# A minibinder against a bacterial DNA repair methyltransferase

The target was a bacterial methylated-DNA--[protein]-cysteine S-methyltransferase.

Target sequence: MSFDVAASGVEASQGHELFGEAERQLGEYFAGERTSFDLPLGPRGTAFQERVWAELARLPYGTTTSYGVLAARVGAPADRIRAVGGAVGANPLLVLLPCHRVVAADGALTGYAGGLERKRALLTLEGVLQPQLWSTP

Starting binder sequence: PDPELAVKLINFIAAIAWARDVFRRLRRSGGSSKEELEELKRRFYLEFRFAVRQLRDYNDPDVRFIVRKMRKLFKELGMDFDDDDDDDFLLQ

All structures and changes in binding described here were computational predictions, with nothing measured at the bench.

## The surfaces around target F30 and F19

The first mutant, R24H in the binder's helix 1, came out behind the starting sequence in the prediction. R24 had only grazed target F30 and A31, and histidine kept no stable contact. Arginine's reach or charge may have helped, but such faint contacts explained little.

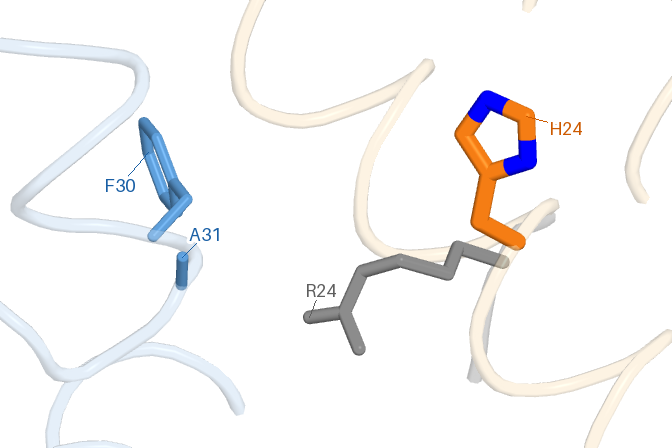
R24H beside target F30 and A31, with the old side chain in gray, the new one in orange and target residues in blue. Dashes in these pictures mark polar contacts in a single prediction; only those that persist from model to model count as bonds in the text.

Predicted binding was weaker with I13M, also in helix 1. Isoleucine had rested against F19, A22 and E23 of a target helix, whereas methionine reached only E23. A flexible, unbranched chain apparently covered this shallow patch less well than a compact, branched one.

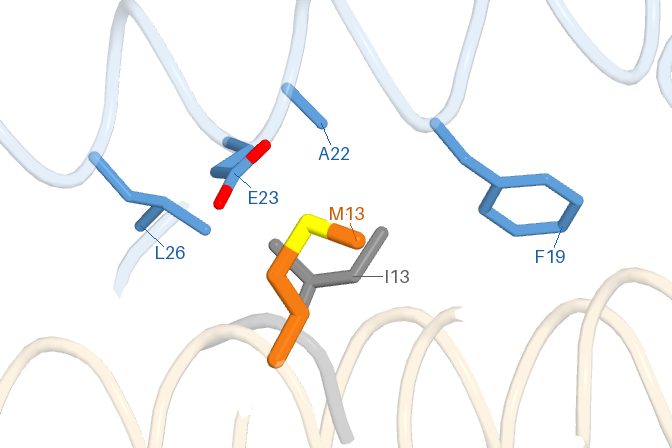
I13M with target F19, A22, E23 and L26.

L9F, one turn earlier, fell far behind in the prediction. Leucine had lain against target F19, and the mutant yielded no reliable binding arrangement. The rigid ring may have been too bulky, though there were no dependable new contacts to confirm this.

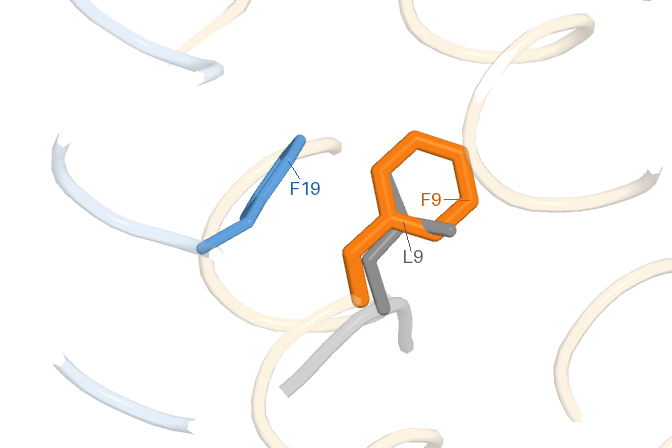
L9F beside target F19.

With I13K, predicted binding was much weaker, and the binder could not be placed with confidence. Although the acidic target E23 lay nearby, lysine probably suited the greasy surface of F19 and A22 poorly, adding a charge while, like methionine, lacking isoleucine's branch.

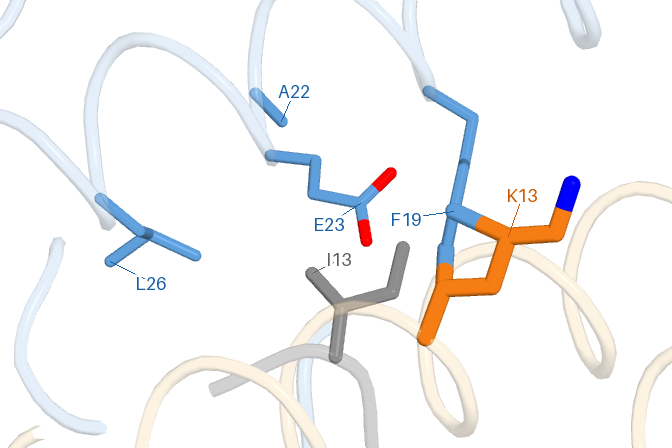
I13K with target F19, A22, E23 and L26.

D62Q, in the binder's helix 3, also weakened predicted binding. Aspartate had fitted against target G15 and F19, while glutamine merely brushed G15, H16 and F19. A short acidic side chain can pair favorably with the start of a helix, which may have mattered here. The parent sequence remained the starting design.

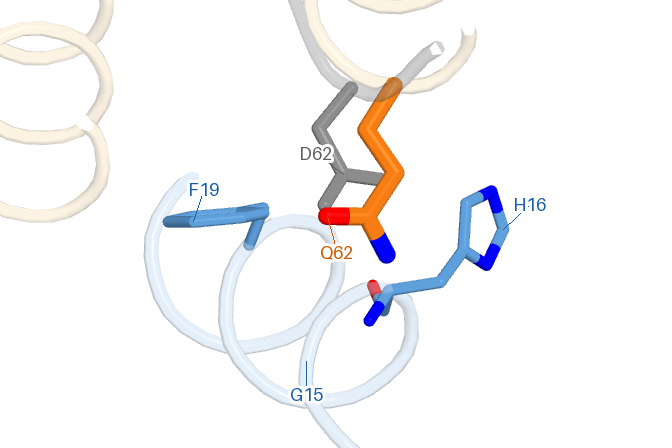
D62Q with target G15, H16 and F19.

## The pocket beside target L41

The helix 1 mutant I10Y came out ahead in the prediction and became the parent sequence. Isoleucine had touched target F19, L41 and L93. Tyrosine kept these, added L18, A22 and L96, and formed a hydrogen bond to the backbone of P40. Its ring seemed to fill a hydrophobic pocket between the target's helix and loops, with a polar partner available for the hydroxyl.

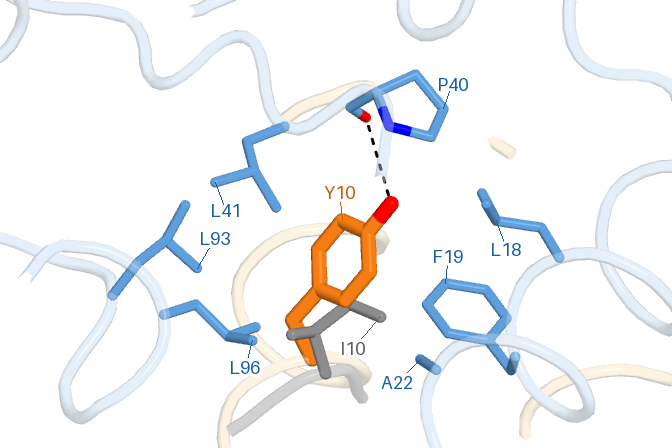
I10Y among target L18, F19, A22, P40, L41, L93 and L96.

A6R left predicted binding essentially unchanged and was not kept. Alanine had made only glancing contact with target F19. Arginine lay against L18, and the binder's Y10 gained packing against P40, but neither brought a net benefit. The flexible chain was presumably accommodated at the pocket's rim.

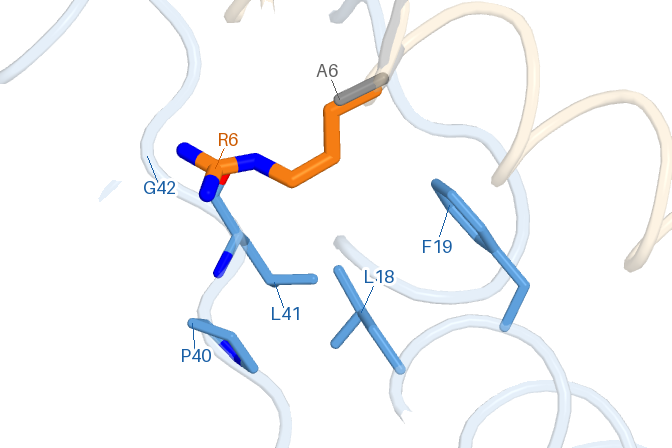
A6R near target L18, F19, P40, L41 and G42.

## The flanks of the binding site

R25E, farther along helix 1, made predicted binding much weaker. Arginine had donated a hydrogen bond to the backbone of target F30, a role that glutamate's carboxylate could not fill, and E25 had no lasting contact. The binder shifted and its Y10 lost the bond to target P40, suggesting that R25 helped to position the whole helix.

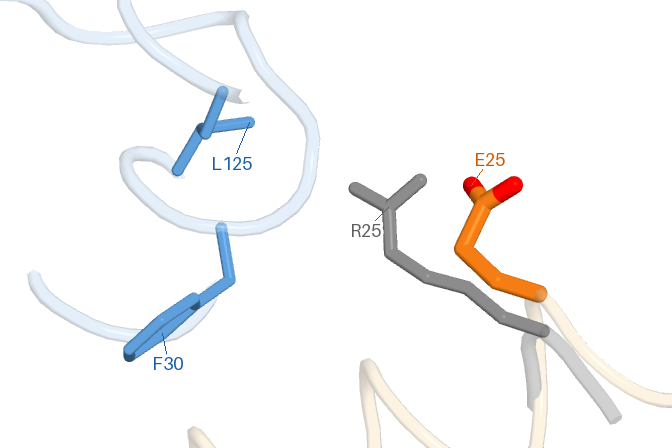
R25E with target F30 and L125.

A17W, in the middle of that helix, finished far behind the parent sequence in the prediction. Alanine had sat against target L26 and F30, and tryptophan touched G27 as well, but the binder moved. Its W18, R25 and M70 gained contacts with target L94, L125 and E23, respectively, while V7 lost P92 and F65 lost F19. The large ring probably acted as a wedge where the helices needed to lie close.

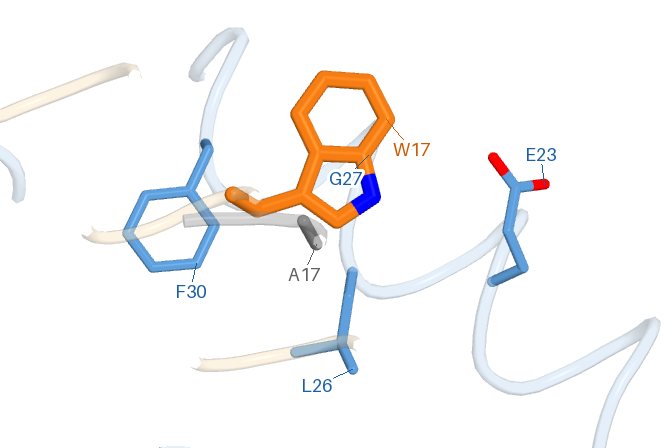
A17W against target E23, L26, G27 and F30.

Predicted binding dropped sharply with D62W. In this parent sequence, D62 touched target G15 and F19 and accepted a hydrogen bond from the backbone of H16. Tryptophan lay against all of them without that bond, and the binder's F65 and I66 lost contact with target G20 and F19, respectively. Together with D62Q, this suggested that helix 3 seated best with a short, acidic residue here.

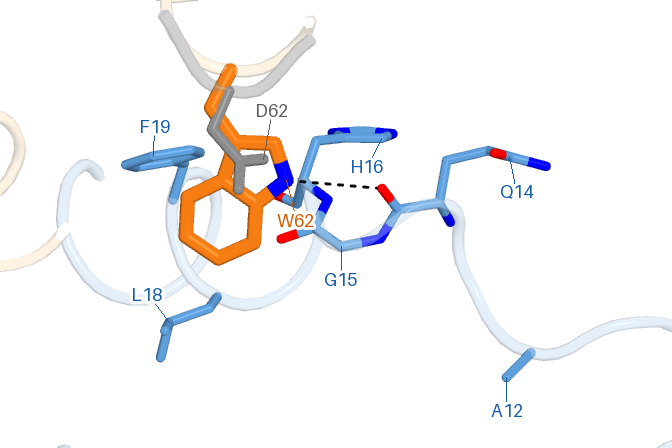
D62W near target G15, H16, L18 and F19.

## Helix 1 from target R118 to L18

W18Y strengthened predicted binding and was carried forward with I10Y as the new parent sequence. Tryptophan had touched target F30, R118, A121 and L122, and tyrosine retained all but L122. The smaller ring may have fitted more comfortably, but the contacts alone did not account for the gain.

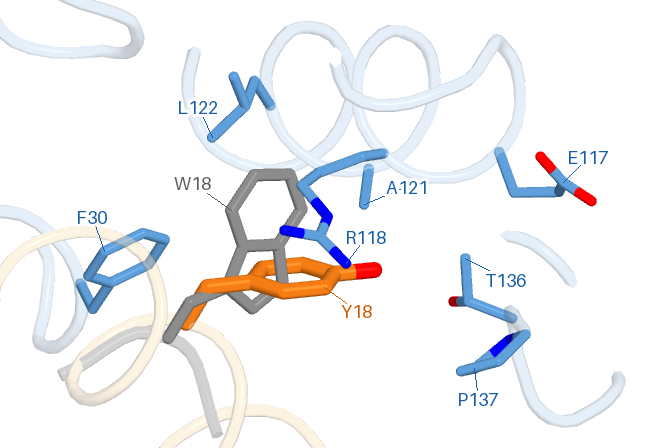
W18Y with target F30, R118, A121 and L122.

The A6Y mutant trailed far behind in the prediction. Like arginine earlier, tyrosine reached target L18 in place of alanine's light touch on F19. This time, however, the binder's Y10 lost F19, and its F65 lost F19 and G20. Since arginine had been tolerated, the likely difficulty was the stiff, broad ring, which could not bend out of the way.

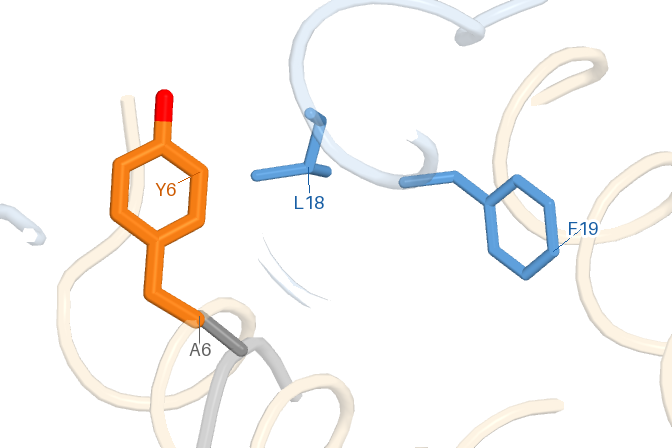
A6Y beside target L18 and F19.

A15G gave weaker predicted binding. Alanine's marginal contact with target R118 disappeared, and the binder's F65 lost its contact with target F19. Glycine tends to destabilize helices, so a less firm helix 1 was a plausible cause.

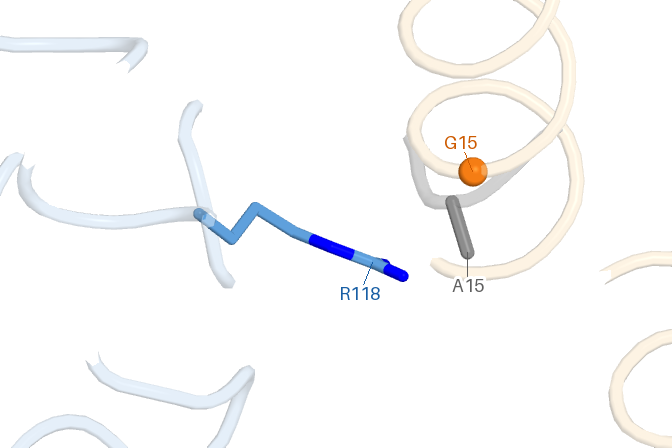
A15G near target R118.

Y10H came out behind in the prediction. The binder adopted a different arrangement, in which histidine touched target F30, V95, Y112, R118 and L122 and hydrogen-bonded to Y112. Tyrosine's pocket contacts and its bond to P40 were gone. Histidine, more polar than isoleucine and shorter than tyrosine, seemed unable to hold the helix in that pocket.

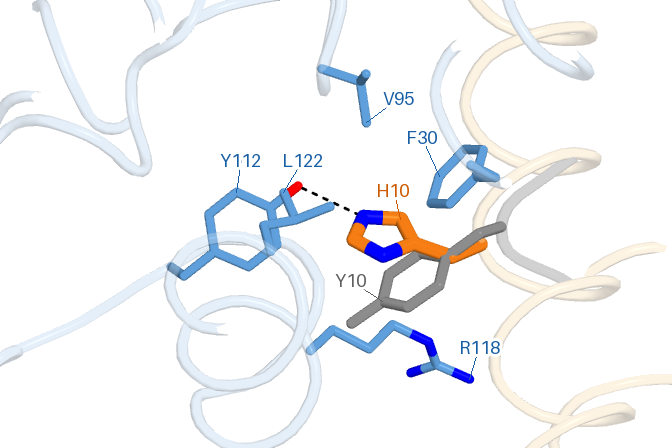
Y10H with target F30, V95, Y112, R118 and L122, the old binder overlaid on the new arrangement.

## Along the target helix from H16 to F30

I13V made no appreciable difference to predicted binding, and the parent sequence kept isoleucine. I13 here touched target F19 and E23, while valine also met A22 and L26. Set beside methionine and lysine, this pointed to a preference for a compact hydrophobic side chain branched near the backbone.

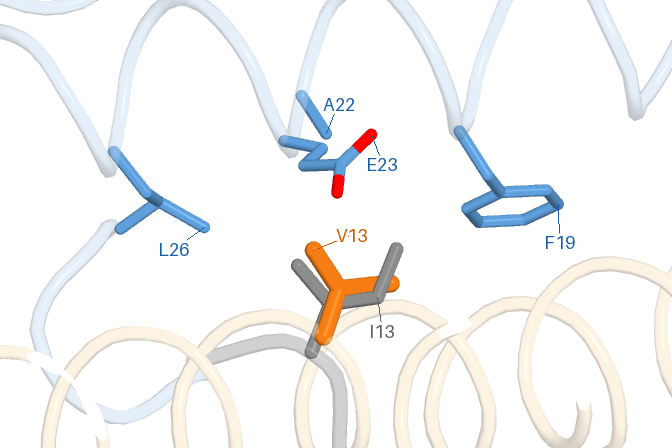
I13V with target F19, A22, E23 and L26.

D21A, in helix 1, ran level with the parent sequence in the prediction and was not adopted. Both side chains rested on target F30, so the carboxylate apparently added little to that contact.

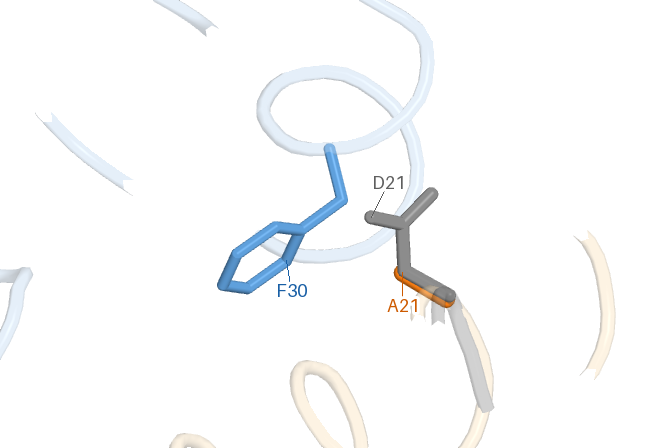
D21A beside target F30.

With F65P, in helix 3, predicted binding was far weaker. Phenylalanine had covered target H16, F19 and G20, whereas proline held no consistent contact. The binder shifted, its D62 and I66 leaving target F19 and its K69 losing its packing against E23. New contacts from binder R20 and F23 to target F3, and a salt bridge from R20 to target E23, did not compensate. Proline both removed the ring and probably distorted the helix, and these effects could not be separated.

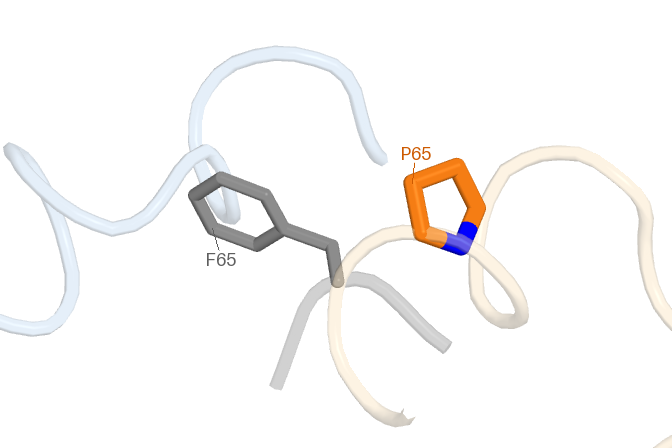
F65P, with the old binder overlaid on the new arrangement and no target residue close enough to be drawn.

## The complex and the target's preferences

The best design carried I10Y and W18Y. It came out far ahead of the starting sequence in the prediction, with a confidently modelled interface.

Final binder sequence: PDPELAVKLYNFIAAIAYARDVFRRLRRSGGSSKEELEELKRRFYLEFRFAVRQLRDYNDPDVRFIVRKMRKLFKELGMDFDDDDDDDFLLQ

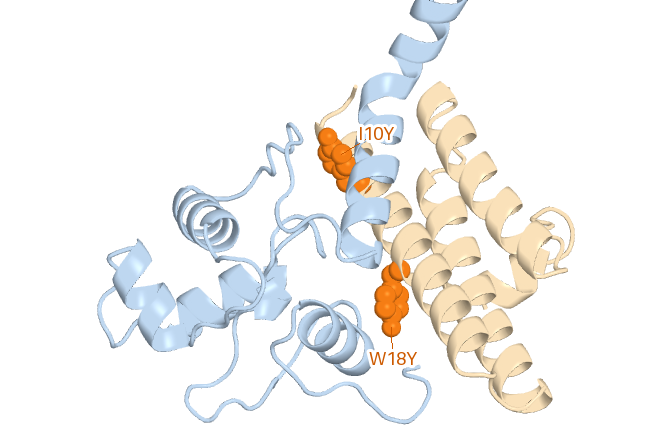
The final complex, with the target in pale blue, the binder in pale orange and the changed side chains Y10 and Y18 as orange spheres.

The predictions favored an interface carried by helix 1, with tyrosine at binder position 10 filling the pocket by target L41 and bonding to the P40 backbone, and tyrosine at 18 lying against target F30, R118 and A121. Between them, they favored isoleucine or valine at 13 and the small alanine at 15 and 17. Target F19 was surrounded by binder L9, Y10 and I13 and by D62, F65 and I66 from helix 3, with leucine preferred at 9, a short acid at 62 and phenylalanine over proline at 65.

Arginine was favored at binder positions 24 and 25, the latter bonding to the target F30 backbone, while position 21 tolerated alanine. The final model also retained hydrogen bonds from binder N11 to the backbone of target P92 and L94, and salt bridges from binder E47 to target R118 and binder K69 to target E23, although no mutant tested these.

The predictions argued against bulky rings at binder positions 6, 9, 17 and 62, long unbranched chains at 13, histidine at 10, an acid at 25, and glycine or proline within the contacting helices. Extra contacts alone were a poor guide: added bulk was favored where a pocket could receive it without displacing the neighboring residues.